# Designing a minibinder against a RelE/ParE family toxin

This site poses a problem of mixed chemistry: small and nonpolar residues lie among arginines and glutamates, mostly on helices. The target was a type II toxin-antitoxin system RelE/ParE family toxin from Myxococcota, and the 84-residue binder faced it with helices 1 and 4.

Target: MFLPAHPEALFELNQAVAWHEHERPGYGALLFAEVERKVAQAARLPRSGAPLPGFEAHHDVRKYVVRRFRYLVITALVDERLRVIAVAHTSREPGYWRDRLI

Starting binder: SEEQRKEFENFIGFYLKAMKALAMVEDKKELEKFKKKLEEKAKNNKKQKKVAKKVRKAKNADEIREVLIEALEEEVEEYEKEQQ

A model of the two together, with the target as the first chain:
Amino acid sequence: MFLPAHPEALFELNQAVAWHEHERPGYGALLFAEVERKVAQAARLPRSGAPLPGFEAHHDVRKYVVRRFRYLVITALVDERLRVIAVAHTSREPGYWRDRLI
Amino acid sequence: SEEQRKEFENFIGFYLKAMKALAMVEDKKELEKFKKKLEEKAKNNKKQKKVAKKVRKAKNADEIREVLIEALEEEVEEYEKEQQ
Repeated sequence: MFLPAHPEALFELNQAVAWHEHERPGYGALLFAEVERKVAQAARLPRSGAPLPGFEAHHDVRKYVVRRFRYLVITALVDERLRVIAVAHTSREPGYWRDRLI
Repeated sequence: SEEQRKEFENFIGFYLKAMKALAMVEDKKELEKFKKKLEEKAKNNKKQKKVAKKVRKAKNADEIREVLIEALEEEVEEYEKEQQ
């Protein structure tokens, strides 16, 4: 399933994959797999993620917890189209990706 | 060993390219092109041919994803056992 991603979300995913592959061979590949599971879920079931409060309703911002790894996939409607707006490590400031909604 | 590591890294590269390509598939026509390209890429590697055969039998992208993930999990487990 294809779901467009914000360029910074793609950058975050690629960096996370590279970091984990360097740390433990195969684990960046596993992270990529788990992220893609959540992206496919979001594409198929756009309202299956946990909604995030504090954002305008028309953005319908949702989070998906990535299995095995400390990442979230953040989705939102931008220009009425569903997009991946972040692949966020859970240690980062909540909502740091807010400006990507514009 | 170095040979085991290189073979493992080669499999990881094959897997990541396959998963990235699968993420771009939007319909059944593209899915069948994906399967054919994967078989062509895998033709000279025994483990990759085994994966491509399972992918050929899958009915949709969700099944292919699970085939690829299961194959990856097996390879990671095997590699880590060999590193002991």

All structures and binding outcomes here are predictions, with no experimental measurements behind them. Each candidate added one mutation to the baseline, the best design up to that point.

## 1. E80T

The predicted effect of E80T was strongly detrimental. Glu80, on binder helix 4, had formed a salt bridge with target Arg24. Threonine, short and uncharged, made no lasting contact, and binder Ile12 also lost target Gly26.

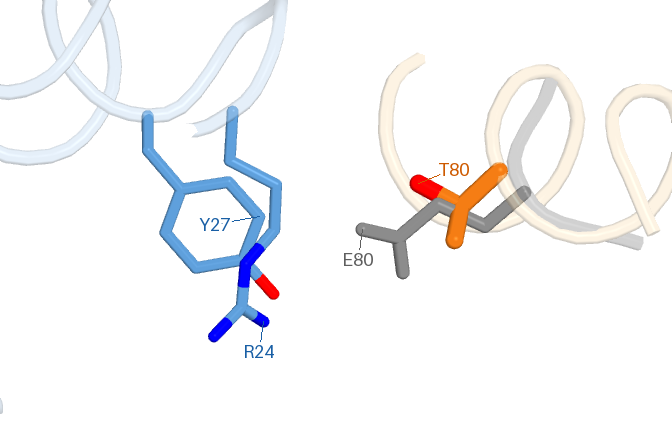
E80T beside target Arg24 and Tyr27, with the old side chain gray, the new one orange and target residues blue. These views use one predicted model apiece and draw its polar contacts as dashes; only those that persist from model to model count as bonds in the text.

## 2. M19E

With M19E, predicted binding deteriorated sharply. Met19, on binder helix 1, had rested against target Phe32 and Glu36. No reliable complex emerged, plausibly because a carboxylate suits neither an aromatic face nor an acidic neighbor.

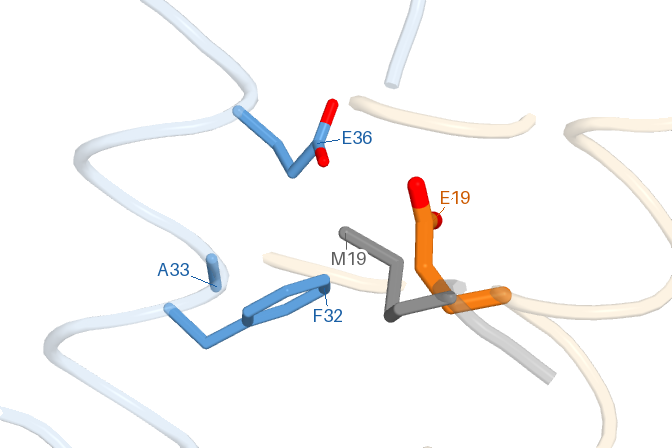
M19E with target Phe32, Ala33 and Glu36.

## 3. M19W

The computed affinity of M19W came out far behind the baseline, again without a dependable binding mode. Tryptophan is hydrophobic, but its rigid rings probably overfilled the space beside target Phe32.

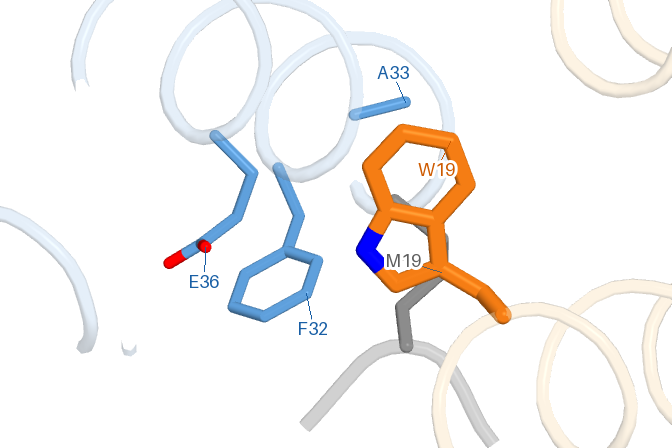
M19W with target Phe32, Ala33 and Glu36.

## 4. L16N

Taken alone, L16N appeared to disfavor predicted binding heavily. Leu16, on binder helix 1, had covered target Ala29 and Phe32. The variant could not be placed with certainty, suggesting that a small polar amide covered this nonpolar patch poorly.

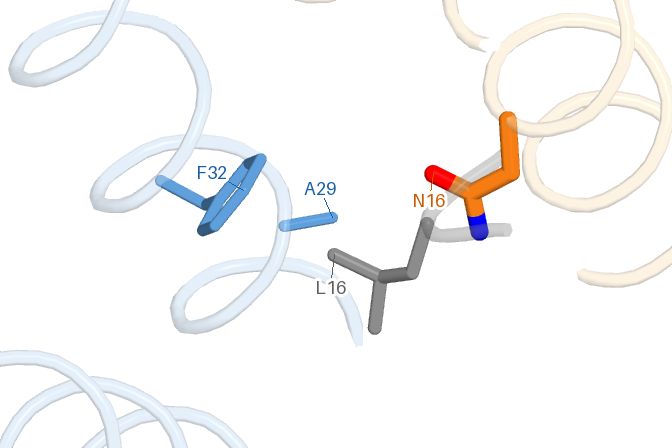
L16N with target Ala29 and Phe32.

## 5. E26P

According to the prediction, E26P bound about as well as the baseline, which was kept. Glu26, in a binder loop, had touched target Phe2. Proline gave up that contact, which seemed dispensable.

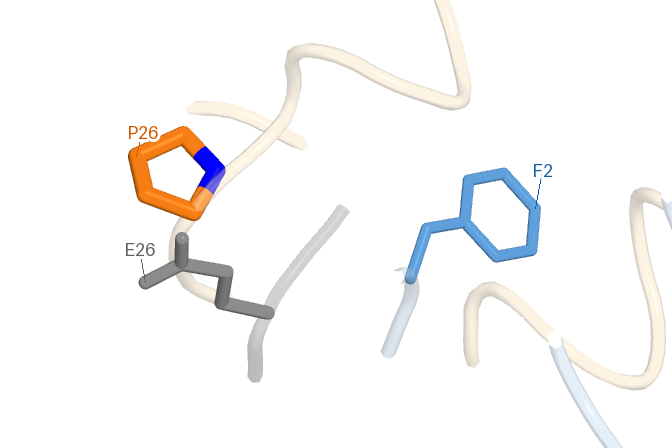
E26P with target Phe2.

## 6. I12Y

The modelled effect of I12Y was severely detrimental. Ile12, on binder helix 1, had sat against target Gly26 and Ala29, small residues that allow a close approach. Tyrosine yielded no trustworthy complex, probably because its ring lacked room.

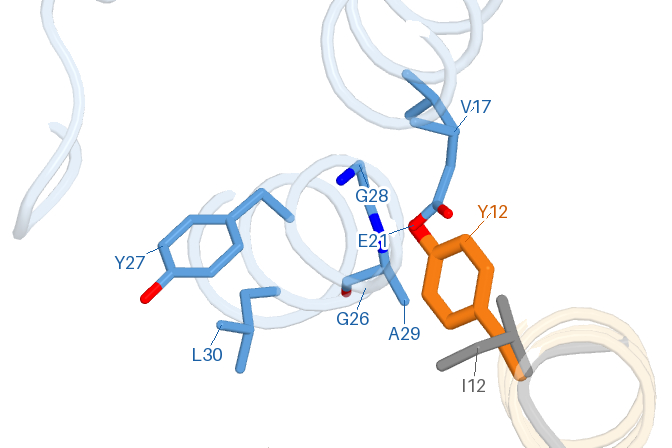
I12Y, overlaid on the earlier design's pose, near target Gly26 and Ala29.

## 7. V76I

With V76I, predicted binding improved, making this the new baseline. On binder helix 4, isoleucine kept valine's contacts with target Gly26 and Leu30 and added Tyr27, so its extra carbon likely filled spare space. Elsewhere, binder Ile12 lost target Ala29, binder Ile69 lost target Arg37, and a potentially repulsive pairing of binder Glu73 with target Glu34 disappeared.

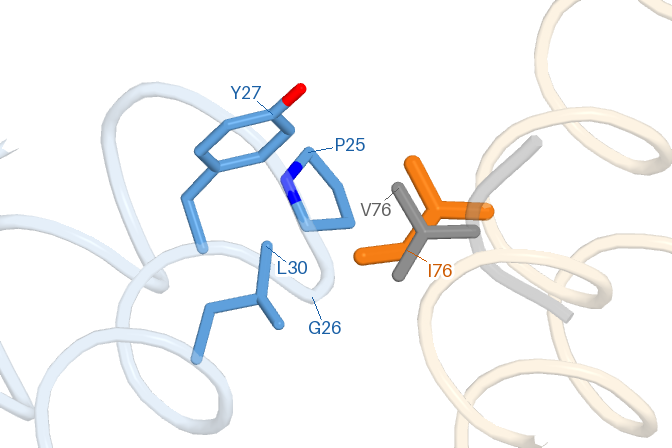
V76I with target Gly26, Tyr27 and Leu30.

## 8. F8L

The expected affinity of F8L came out behind the baseline. Phe8, on binder helix 1, had touched target Pro25 and Gly26, while leucine reached only Pro25. Binder Arg5 gained target Pro25, and target Phe2 traded binder Glu26 for Ala23. These shifts did not clearly explain the decline.

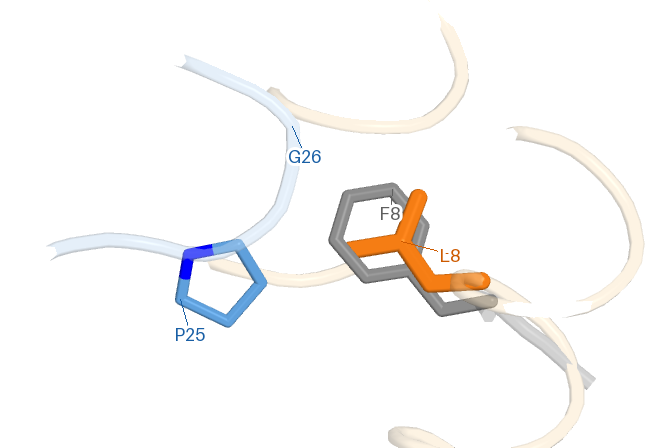
F8L with target Pro25 and Gly26.

## 9. R65S

By itself, R65S appeared to weaken computed binding greatly. Arg65, on binder helix 4, had lain against target Arg37, presumably through its hydrocarbon stem. Serine seemed too short to reach the target, and binder Glu26 also lost target Phe2.

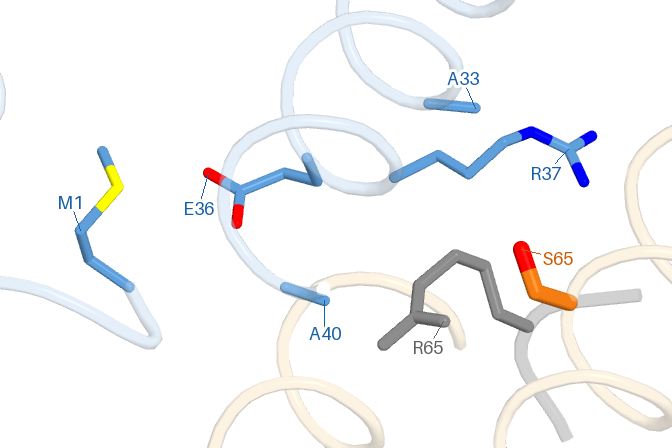
R65S with target Glu36, Arg37 and Ala40.

## 10. L22Y

The L22Y variant was predicted to bind much like the baseline and was not retained. At this position on binder helix 1, both side chains only grazed target Met1. Binder Ile69 regained target Arg37, while like charges approached between binder Arg65 and target Arg44, and between binder Glu73 and target Glu34.

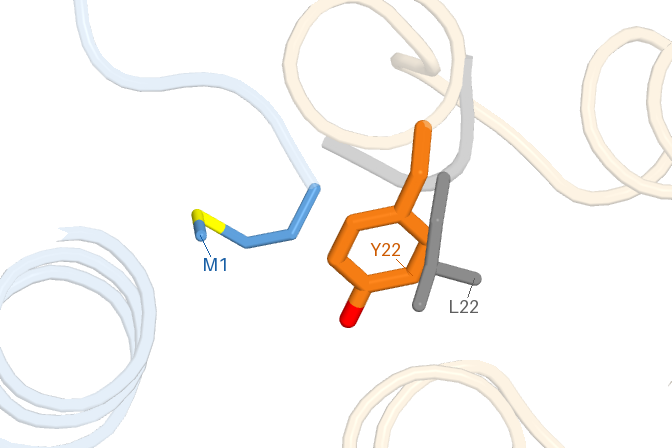
L22Y with target Met1.

## 11. E80L

The predicted effect of E80L was very unfavorable. Leucine lost the salt bridge to target Arg24 and found no replacement. Binder Ile12 regained target Ala29, but binder Glu26 and Ile76 lost target Phe2 and Tyr27, respectively. With threonine also faring badly, the charge at position 80 seemed to matter.

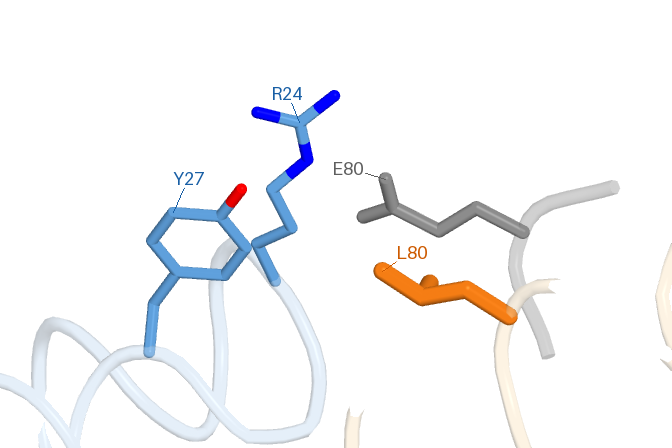
E80L with target Arg24 and Tyr27.

## 12. M19L

With M19L, modelled binding improved, and the mutation joined V76I in the baseline. Leucine kept methionine's contacts with target Phe32 and Ala33 but released Glu36, which binder Ala23 and Arg65 picked up. Binder Tyr15 lost target Ala29, and binder Glu73 again neared target Glu34. Alongside the glutamate and tryptophan results, this suggested a preference for a compact hydrophobe.

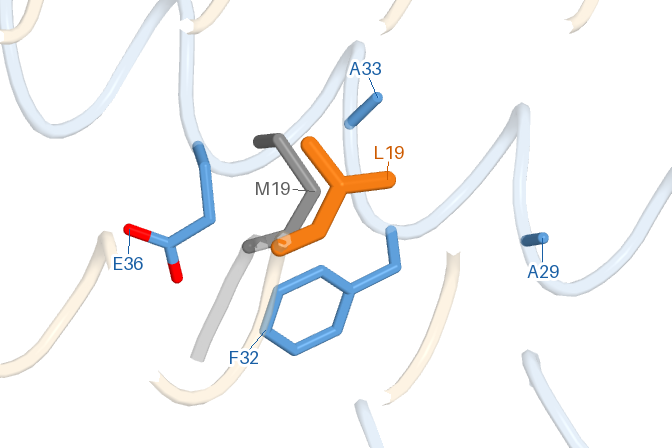
M19L with target Phe32, Ala33 and Glu36.

## 13. A23S

The computed affinity of A23S came out about even, so alanine stayed. Ala23, on binder helix 1, had touched target Phe32 and Glu36. Serine kept only Glu36, and its hydroxyl brought no evident benefit.

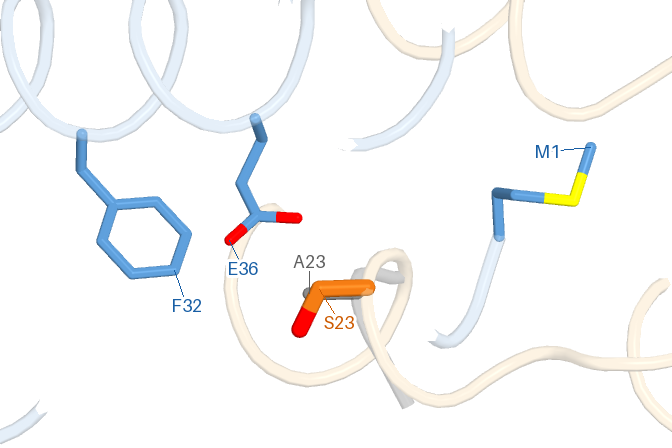
A23S with target Phe32 and Glu36.

## 14. E73P

On its own, E73P appeared to disfavor predicted binding strongly. Binder Glu73 had bridged to target Arg68 despite nearby Glu34. Proline touched target Leu30 instead, while binder Ile12 and Ile76 lost target Pro25 and Leu30, respectively. The missing salt bridge, distortion of helix 4 by proline, or both could have been responsible.

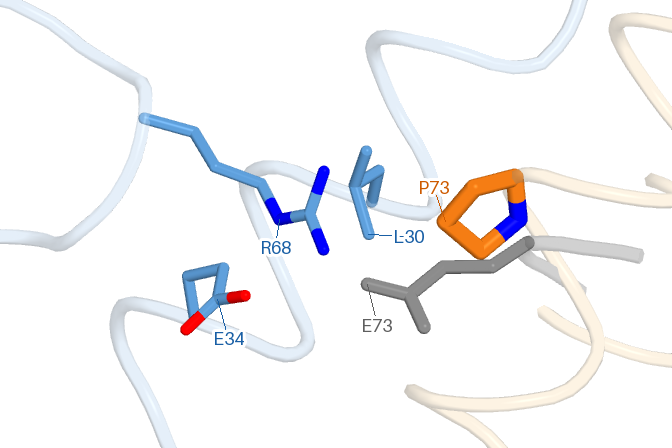
E73P with target Leu30, Glu34 and Arg68.

## 15. F8N

According to the prediction, F8N bound better than the baseline, and it was carried forward. Binder Phe8 had by then touched only target Pro25. Asparagine made no persistent contact, but Tyr79 on binder helix 4 took over Pro25. Vacating that spot may have admitted the tyrosine, whereas leucine, tried on an earlier baseline, had still occupied it.

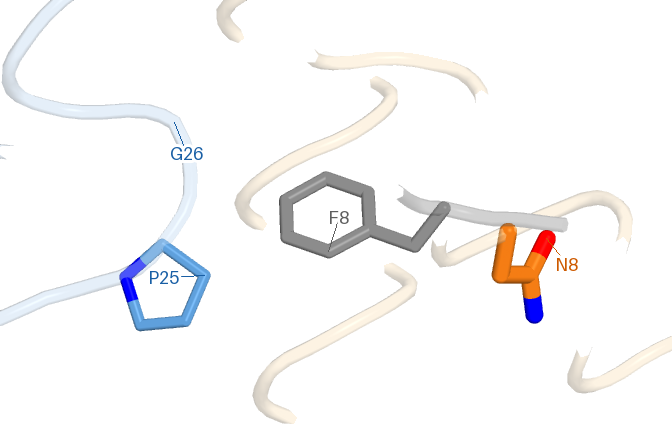
F8N with target Pro25 and Gly26.

## 16. K20Q

The modelled effect of K20Q was neutral, and lysine was kept. Both side chains reached target Phe32 from binder helix 1, so the contact apparently did not need a positive charge.

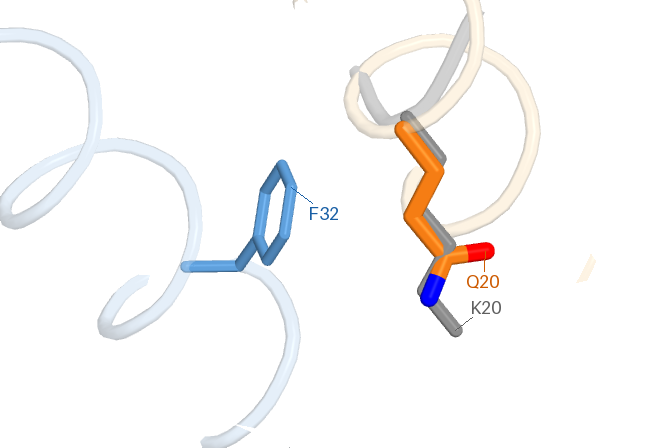
K20Q with target Phe32.

## 17. L16Y

With L16Y, predicted binding held steady, leaving the baseline unchanged. Tyrosine matched leucine's contacts with target Val17, Ala29 and Phe32. Given the asparagine result, binder position 16 seemed to need nonpolar surface but to have room for a ring.

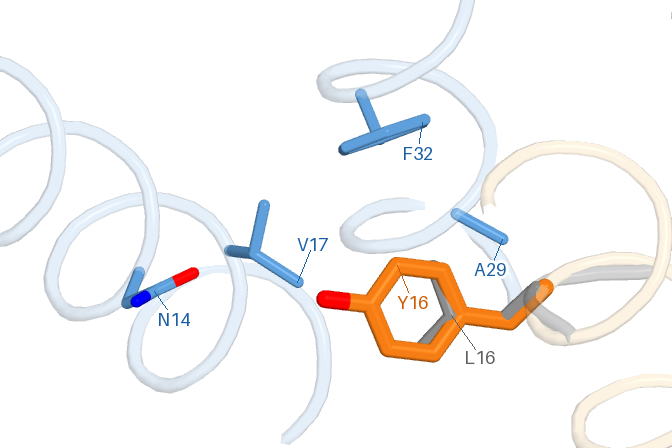
L16Y with target Val17, Ala29 and Phe32.

## 18. I76K

The expected affinity of I76K fell far behind the baseline. Binder Ile76 had contacted target Gly26 and Tyr27. Lysine kept only Tyr27, though binder Glu73 gained target Leu30. A flexible, charged chain probably fitted poorly where branched hydrophobes had served.

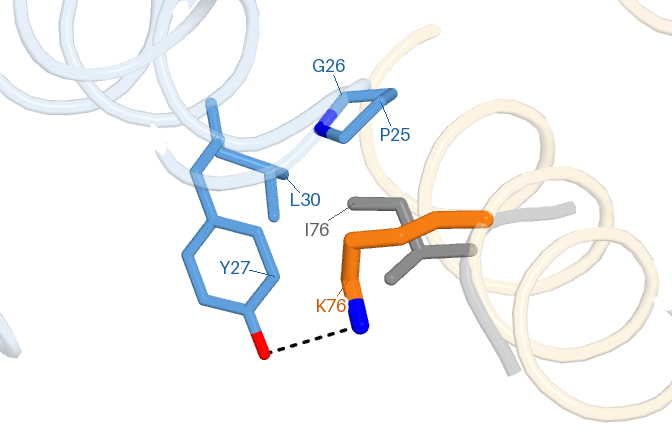
I76K with target Gly26, Tyr27 and Leu30.

## 19. R65L

In isolation, R65L appeared neutral for predicted binding and was not adopted. Leucine preserved arginine's contacts with target Glu36 and Arg37. Binder Ala23 gained a backbone hydrogen bond to target Glu36, and binder Glu73 gained packing against target Arg68. Set beside serine, this suggested that bulk mattered more than charge.

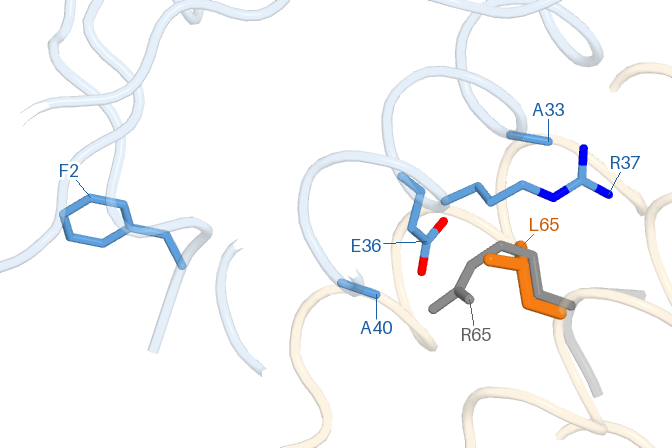
R65L with target Glu36, Arg37 and Ala40.

## What this target wants

The best design carried F8N + M19L + V76I and was predicted to bind far better than the start, with a confidently modelled interface.

Final binder: SEEQRKENENFIGFYLKALKALAMVEDKKELEKFKKKLEEKAKNNKKQKKVAKKVRKAKNADEIREVLIEALEEEIEEYEKEQQ

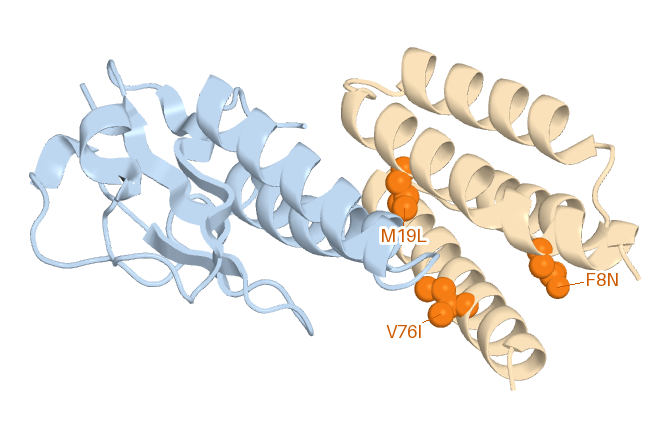
The final complex, with the target pale blue, the binder pale orange and side chains differing from the start as orange spheres.

The predictions favored a closely fitted nonpolar center. On the binder, that meant isoleucine at 12 against target Glu21, Pro25 and Gly26, leucine or tyrosine at 16 and leucine at 19 around target Phe32, and isoleucine at 76 against target Gly26 and Tyr27. Binder Ile69 and Leu72 covered target Ala33, Ala29 and Leu30 but were never varied. Position 65 accepted arginine or leucine, and position 8 did best as asparagine, with binder Tyr79 covering target Pro25.

Around that center, the models favored acids facing the target's arginines. Binder Glu80 paired with target Arg24 and binder Glu73 with target Arg68, although only proline was tried at 73. Binder Asp62 and Glu66 bridged to target Arg44 and Arg37, respectively, and went untested. Binder positions 20, 22, 23 and 26 tolerated the one mutation each received.

The predictions argued against large rings at binder positions 12 and 19, a small polar residue at 16 or 65, glutamate at 19, lysine at 76, leucine at 8, proline at 73, and loss of the acid at 80.